# Designing a minibinder against a Crp/Fnr family transcriptional regulator

Target, a Crp/Fnr family transcriptional regulator from Alphaproteobacteria: MLEKIISHFPQLAHLSEDNKKILAQGLHYSKVPKGTTMFSEGSECRGYVMLLHGIVRVQKTSEDGREITLYRVEEGDSCIMTTTCLISDENYSAEGIAETDIEVAVVPPATFNLLLGQSDQFRSFVFETYAKRMSMLMMLVEEVVFKKLDKRLAHMLLESKHDLYTATHHDIATELGSVREVVSRQLKVFERQGLIELGRGVIHIRDRAGLAETAR

Starting binder: MTEEEVKENAVALTKEFVRLLFEFANVDDDDGEDADEKPKELLDQAEELLKALRKFLKEFKEWLKQ

Predicted complex (target, then binder):
Amino acid sequence: MLEKIISHFPQLAHLSEDNKKILAQGLHYSKVPKGTTMFSEGSECRGYVMLLHGIVRVQKTSEDGREITLYRVEEGDSCIMTTTCLISDENYSAEGIAETDIEVAVVPPATFNLLLGQSDQFRSFVFETYAKRMSMLMMLVEEVVFKKLDKRLAHMLLESKHDLYTATHHDIATELGSVREVVSRQLKVFERQGLIELGRGVIHIRDRAGLAETAR
Amino acid sequence: MTEEEVKENAVALTKEFVRLLFEFANVDDDDGEDADEKPKELLDQAEELLKALRKFLKEFKEWLKQ
């Protein structure tokens, strides 16, 4: 069992033999079917989640009942939600749903806290894994908010066969997975470059070759 | 940075990350001045989060070397 977990989380091989034994005795391995709720918003922390296979979708429900995906946890990753709830008094701030059939190892709070307190190697594993995961999720924030909008916007404008593009900046933002303010700023940049001319409710394409260069 | 500061920062940054992703997913139709102010405020908050995350990760890597 522990060797299977180490194959997916090789830094755990550096634990002392005594601490490996503690980990192996305390952890719970399970296979979980697609659709299962792994953790619920507002519930008490159940343990440190290490995903061996499959995908967990982390989501929140909006006030109108719509489920909104925040991010996904994939195999070889731990969940930052479970890391932070274990090191604080706070309950889960989102829910996790098995998006596929999954295999998961969970370290219960008592075992987690014991190893965190007495094993430099376990402490390094937990916090280095958290830092790595947050660094990767920073790129997700950049893609959701600030993704290479100039390239995507240029692509969208070039898909029009006409030199006149009719849409609100809000509609464009929705299409591109961006926000209206960012789209408006980028369109003004294109206008200053001579690629387009902004009109009331329209965009005039003035330099298709320049837009094609931006889209590359 | 102390271990308590590491924990406090990790918790605070994760909560802000979750909050901002949820807020961006809930951005809806334009409605006058509120629509303009809301997207700008969220963009400013996202930039502040990214700065805080970069700073935390730099300090955190130094803390791990101890």

All structures and binding outcomes here are computed predictions, not laboratory measurements.

## Variant 1

Problem: The starting binder is the first reference for comparison. Its D44 has no steady target contact, and its L53 rests against target M138. What do D44->K and L53->M do together?

Solution: The pair is predicted to be beneficial, and this variant becomes the reference. M53 reaches target M134, L137 and M138, while K44 only grazes target G177. Flexible methionine may suit this nonpolar patch, though neither swap is tested alone.

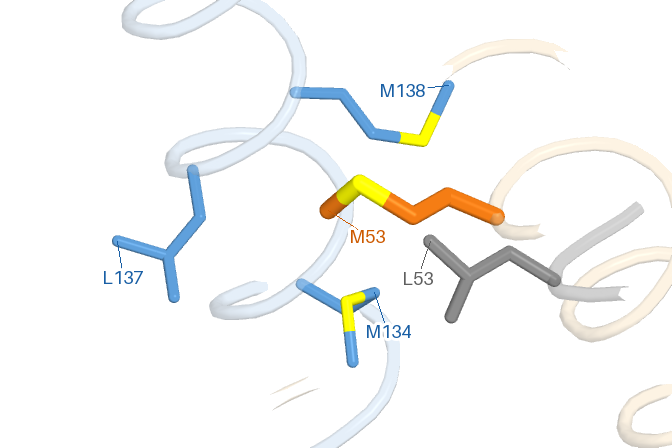
L53->M beside target M134, L137 and M138, with the old side chain gray, the new one orange and target residues blue. Each close-up shows one of several predicted models, with close polar atoms joined by dashes; a bond that most other predictions lack is treated as absent in the text.

## Variant 2

Problem: Binder K40 hydrogen-bonds to the backbone of target E175, touches L176 and lies near the like-charged R152. How does K40->R fare?

Solution: It is predicted to be neutral, so K40 stays. Arginine makes the same contacts and still puts a positive charge beside target R152, which probably explains the tie.

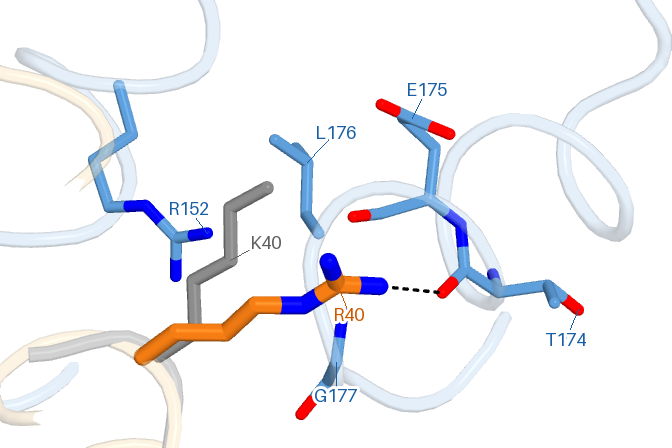
K40->R near target R152, E175 and L176.

## Variant 3

Problem: In helix 2, binder E47 touches target V145 and V182 and hydrogen-bonds to S178 and the V179 backbone. Binder L64 meets target F127 and E128. What follows from E47->S with L64->V?

Solution: The combination is predicted to be neutral and is not kept. S47 just brushes target V145, and V64 retains only target F127. The lost contacts apparently contribute little.

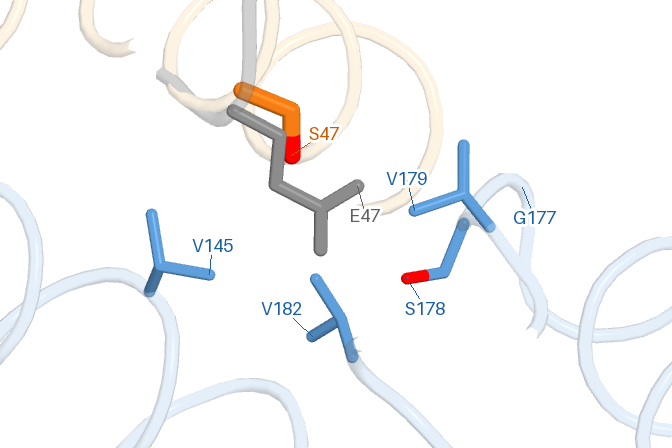
E47->S near target V145, S178, V179 and V182.

## Variant 4

Problem: Binder P39, in helix 2, makes no lasting contact with the target. What is the effect of P39->E?

Solution: This swap is computed to be favorable and joins the reference. E39 lies against target K148, where its negative charge plausibly complements the lysine. Replacing proline may also steady the helix.

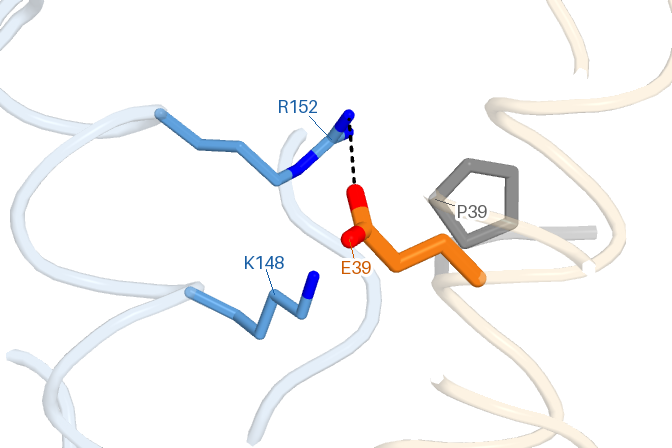
P39->E with target K148 and R152.

## Variant 5

Problem: Binder F22 covers target strand residues K60, T61, S62 and I68, while binder F60 sits against target F127, Y130 and A131. What happens with F22->I and F60->K?

Solution: Together they are predicted to be deleterious, and the reference stands. I22 keeps only target K60 and I68, and the binder's new lysine loses target Y130. A charge on that largely nonpolar helix face may be costly, but the two effects are not separated.

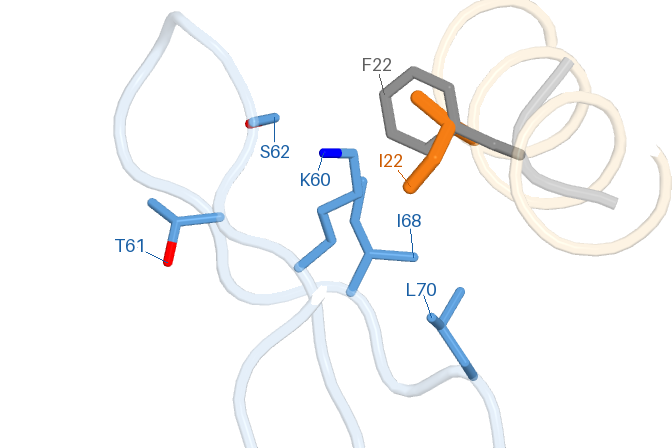
F22->I against target K60, T61, S62 and I68.

## Variant 6

Problem: Binder D28, in helix 1, forms a salt bridge with target K148. How does D28->Y compare?

Solution: Tyrosine is computed to be unfavorable, so D28 remains. The ring touches target K148 but cannot pair with its charge, and binder F24 loses contact with that lysine too. The missing salt bridge is the likely cost.

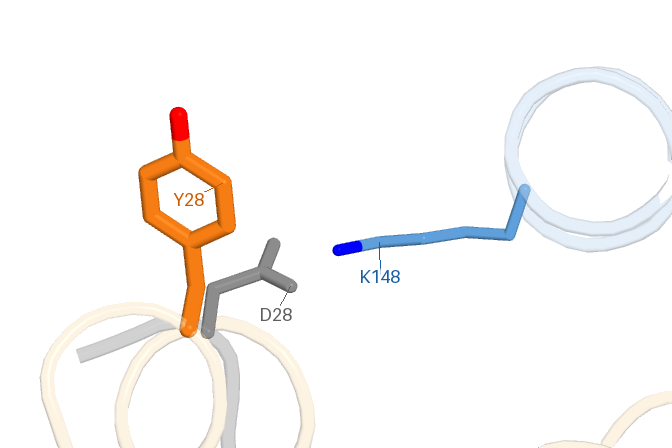
D28->Y beside target K148.

## Variant 7

Problem: Binder N26 only skims target S62, R66 and I68. Does N26->L change anything?

Solution: The change is predicted to be neutral and is left out. Leucine settles against target I68, but this seemingly peripheral contact brings no evident gain.

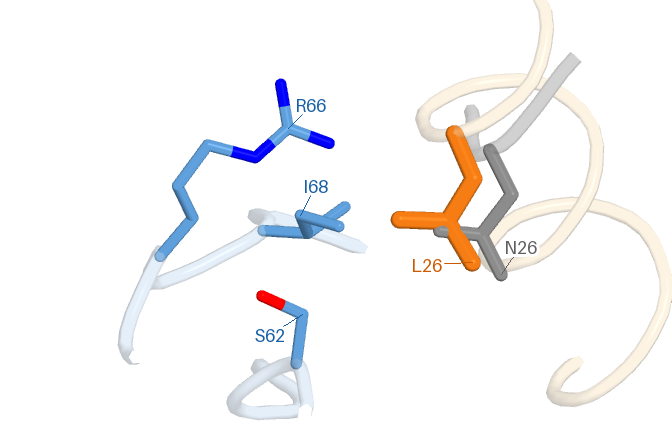
N26->L near target S62, R66 and I68.

## Variant 8

Problem: Binder L50, midway along helix 2, nestles against target M138, V141 and E142. What does L50->W do?

Solution: It is predicted to be deleterious, and L50 stays. Tryptophan keeps target E142 but trades M138 and V141 for E181 and V182. The salt bridge from binder D28 to target K148 also disappears. The large ring probably fits leucine's space poorly and disturbs the surrounding interface.

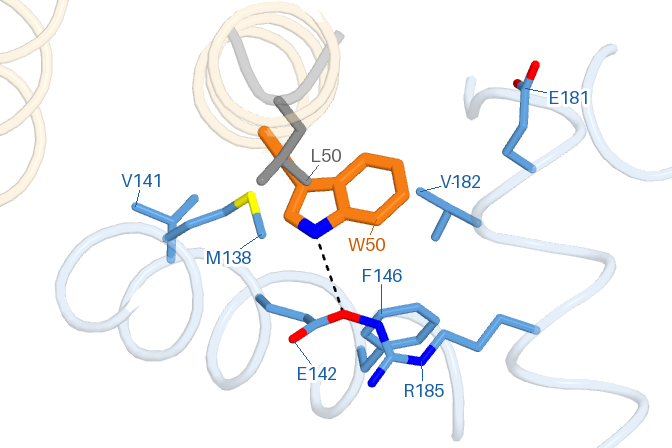
L50->W among target M138, V141, E142, E181 and V182.

## Variant 9

Problem: In helix 1, binder L13 touches target M134, and binder F17 contacts target Y71, L137, L140 and V141. What comes of L13->H with F17->A?

Solution: The pair is predicted to be strongly beneficial, and both swaps enter the reference. H13 hardly reaches target M134 and A17 retains only target L137, yet binder E3, V6 and K7 all gain contact with target F127. Removing bulk may let helix 1 seat better. The local contacts do not explain so large a gain, and neither swap can be credited alone.

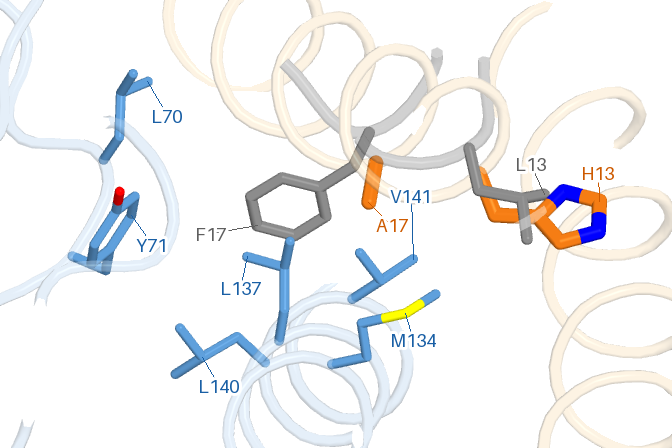
F17->A and L13->H with target Y71, M134, L137, L140 and V141.

## Variant 10

Problem: Binder F22 now spans target K60, T61, S62, I68 and L70, and binder L64 meets target F127 and E128. How do F22->V and L64->V fare?

Solution: This variant is predicted to be neutral, leaving the reference unchanged. V22 touches only target K60, while V64 preserves leucine's contacts. The broad reach of the ring at position 22 appears dispensable.

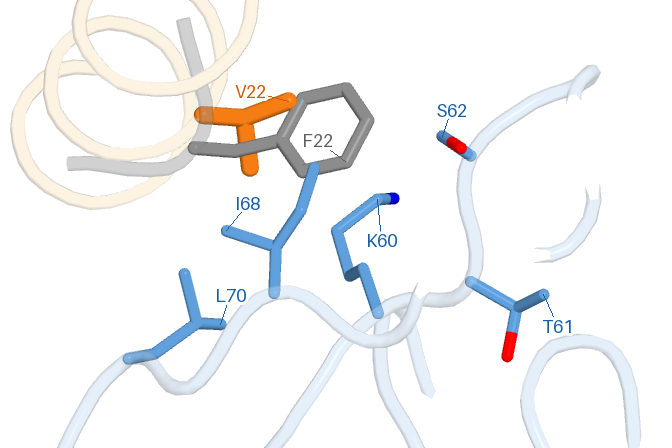
F22->V near target K60, T61, S62, I68 and L70.

## Variant 11

Problem: Binder D29 makes a salt bridge with R66 on a target strand. What is the result of D29->L?

Solution: The swap is predicted to be neutral and is not carried forward. Leucine lies against target R66 and I68, so nonpolar contact may compensate for the lost charge pair.

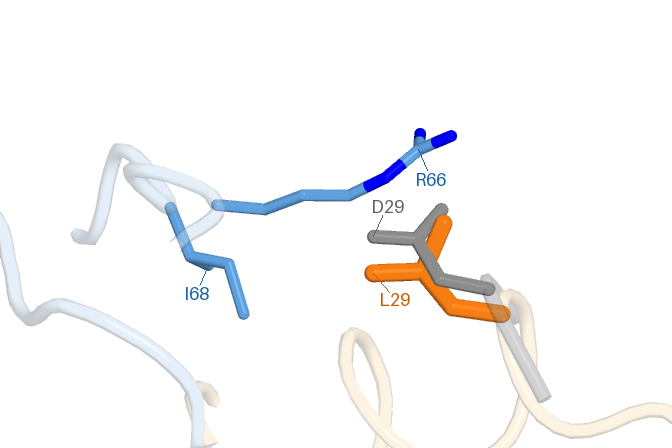
D29->L beside target R66 and I68.

## Variant 12

Problem: Binder A10 rests against target Y130 and M134, and binder E47 hydrogen-bonds to target S178. What do A10->G and E47->L bring?

Solution: Their joint effect is predicted to be neutral, so neither is kept. G10 makes a backbone hydrogen bond to target Y130, and L47 touches target V145, F146, L149 and S178. Leucine's added contacts may offset the loss of alanine's methyl group, or both swaps may matter little.

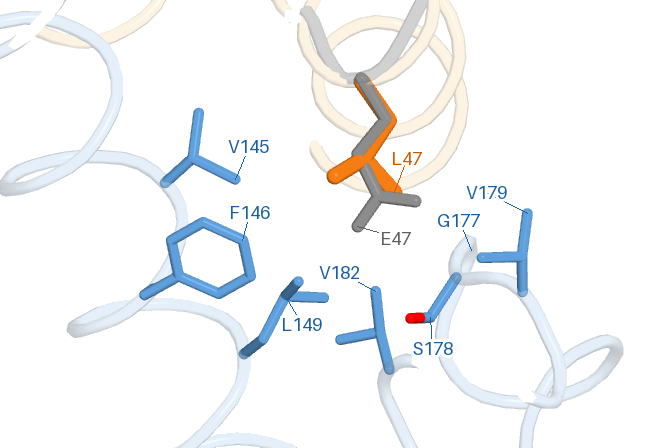
E47->L among target V145, F146, L149 and S178.

## Variant 13

Problem: Binder F22 lies across the target strands around K60 and I68, while binder M53 touches target M134 and M138. What about F22->E with M53->L?

Solution: The pair is predicted to be neutral, and the reference holds. E22 forms a salt bridge with target K60, perhaps making up for the missing ring. L53 keeps only target M138, suggesting that methionine's longer reach is not essential in this setting.

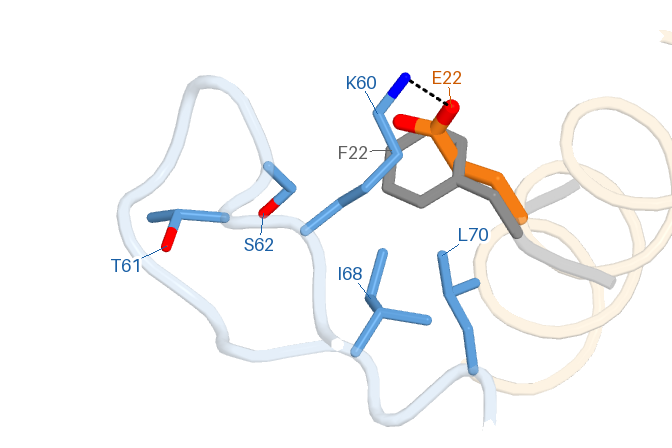
F22->E near target K60, S62 and I68.

## Variant 14

Problem: Binder F22 contacts target K60, T61, S62, I68 and L70, and binder L50 contacts target M138, V141 and E142. How do F22->Y and L50->I compare?

Solution: They are predicted to be neutral and are not adopted. Y22 retains target K60, S62 and I68, and I50 keeps all of leucine's partners. Unlike tryptophan, isoleucine matches leucine in size, which is probably why it fits.

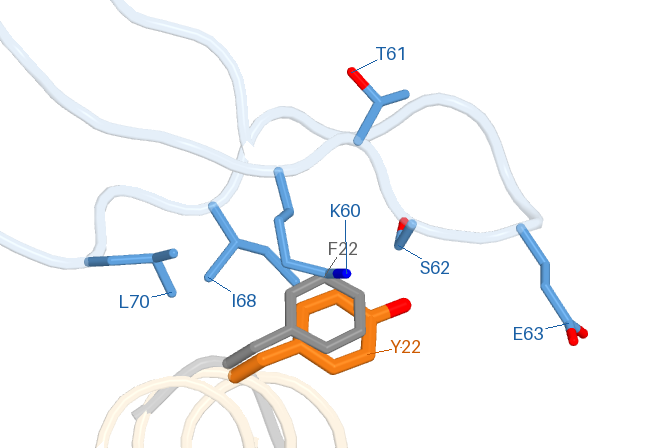
F22->Y against target K60, S62 and I68.

## Variant 15

Problem: Binder A25, in helix 1, touches target I68. What does A25->K change?

Solution: Lysine is predicted to be neutral, so alanine stays. K25 keeps the contact with target I68 and hydrogen-bonds to the backbone of target T69. That bond may only repay the cost of ordering a long, flexible side chain.

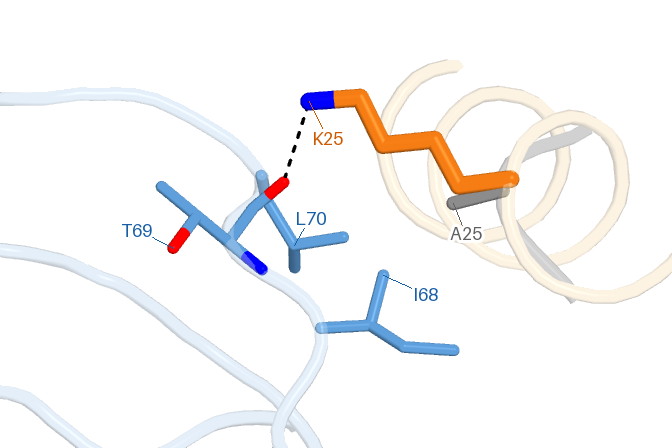
A25->K beside target I68, T69 and L70.

## Variant 16

Problem: Binder A10 faces target Y130 and M134, while binder L43, in helix 2, meets target V145, K148 and L149. What follows from A10->I with L43->V?

Solution: This variant is computed to be unfavorable and is set aside. I10 contacts target I87, F127 and Y130, and V43 keeps only target K148. Binder V11 also loses target T84, and binder F24 loses target V145. Crowding at position 10, thinner nonpolar contact at 43, or both could be responsible.

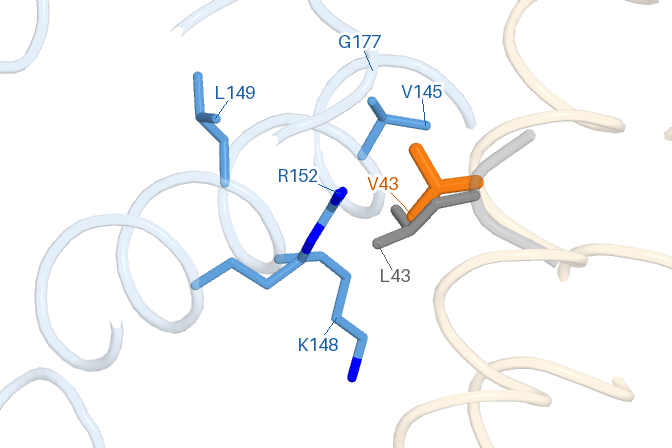
L43->V near target V145, K148 and L149.

## Variant 17

Problem: Binder A10 touches target Y130 and M134, and binder A25 touches target I68. What happens with A10->K and A25->V?

Solution: The pair is predicted to be strongly deleterious and is dropped. No reliable bound arrangement emerges, so new contacts cannot be assigned. A long, charged side chain in the close quarters of position 10 is a plausible cause, although valine at 25 is never tested alone.

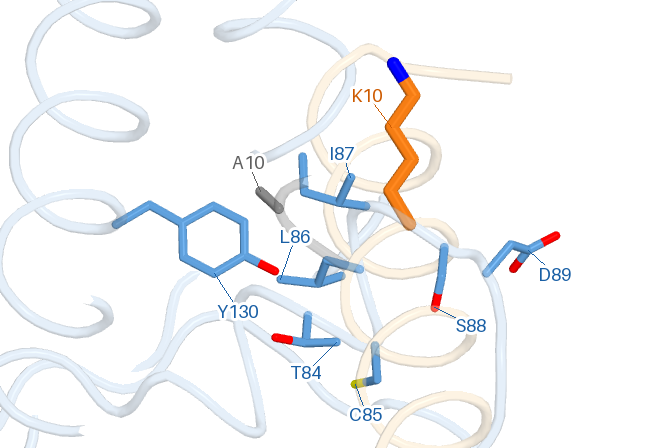
A10->K, overlaid on the reference's pose, near target T84, I87, S88 and Y130.

## Variant 18

Problem: Binder A10 sits against target Y130 and M134, and binder D29 pairs with target R66. How does A10->G with D29->L fare?

Solution: The combination is predicted to be neutral, and the reference is retained. G10 again makes a backbone hydrogen bond to target Y130, while L29 touches target R66 without a salt bridge. Since D29->L alone is also neutral, glycine appears tolerable at position 10.

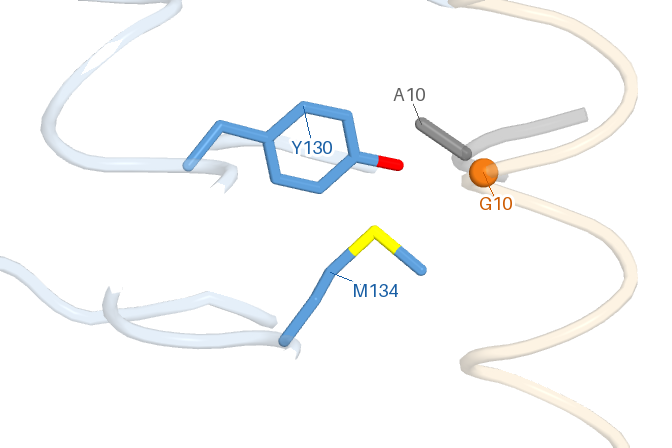
A10->G beside target Y130 and M134.

## The final design

Variant 9 is the best overall and is computed to be strongly favorable relative to the start. It carries L13->H, F17->A, P39->E, D44->K and L53->M.

Final binder: MTEEEVKENAVAHTKEAVRLLFEFANVDDDDGEDADEKEKELLKQAEELLKAMRKFLKEFKEWLKQ

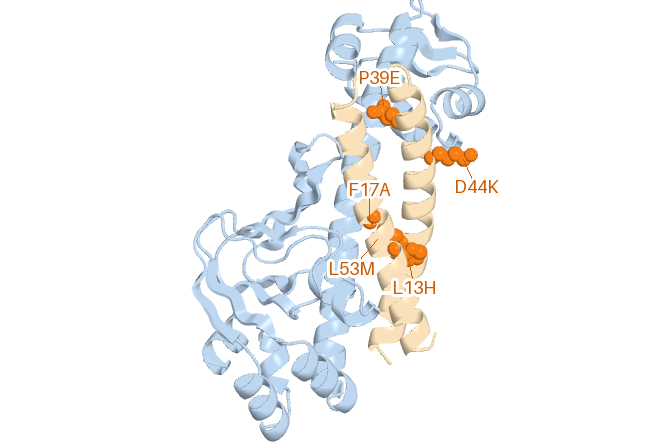
The final complex, with the target pale blue, the binder pale orange and side chains that differ from the start as orange spheres.

## What this target wants from a binder

The predictions favor two helices presenting a nonpolar face to the target's helical surface from F127 to L149. Binder F60, W63 and L64 gather around target F127. Binder L50, M53 and L57 surround target M138, and binder L21, F24 and L43 continue the face toward target V141 and V145. Several of these positions are never varied, so their role rests on modelled contacts alone.

Fit appears to matter more than bulk. The predictions favor alanine or glycine at binder position 10, leucine or isoleucine at 50, and alanine at 17 together with histidine at 13. They also favor acidic residues at binder positions 28 and 39: in the final model both form salt bridges with target K148, and E39 also pairs with target R152. Binder positions 22, 26, 29, 47 and 64 look more forgiving, and 25 accepts lysine.

The predictions argue against tryptophan at binder position 50 and against trading the acid at 28 for tyrosine. Larger side chains at 10, a shorter one at 43 and lysine at 60 also look best avoided, though that evidence comes only from paired swaps.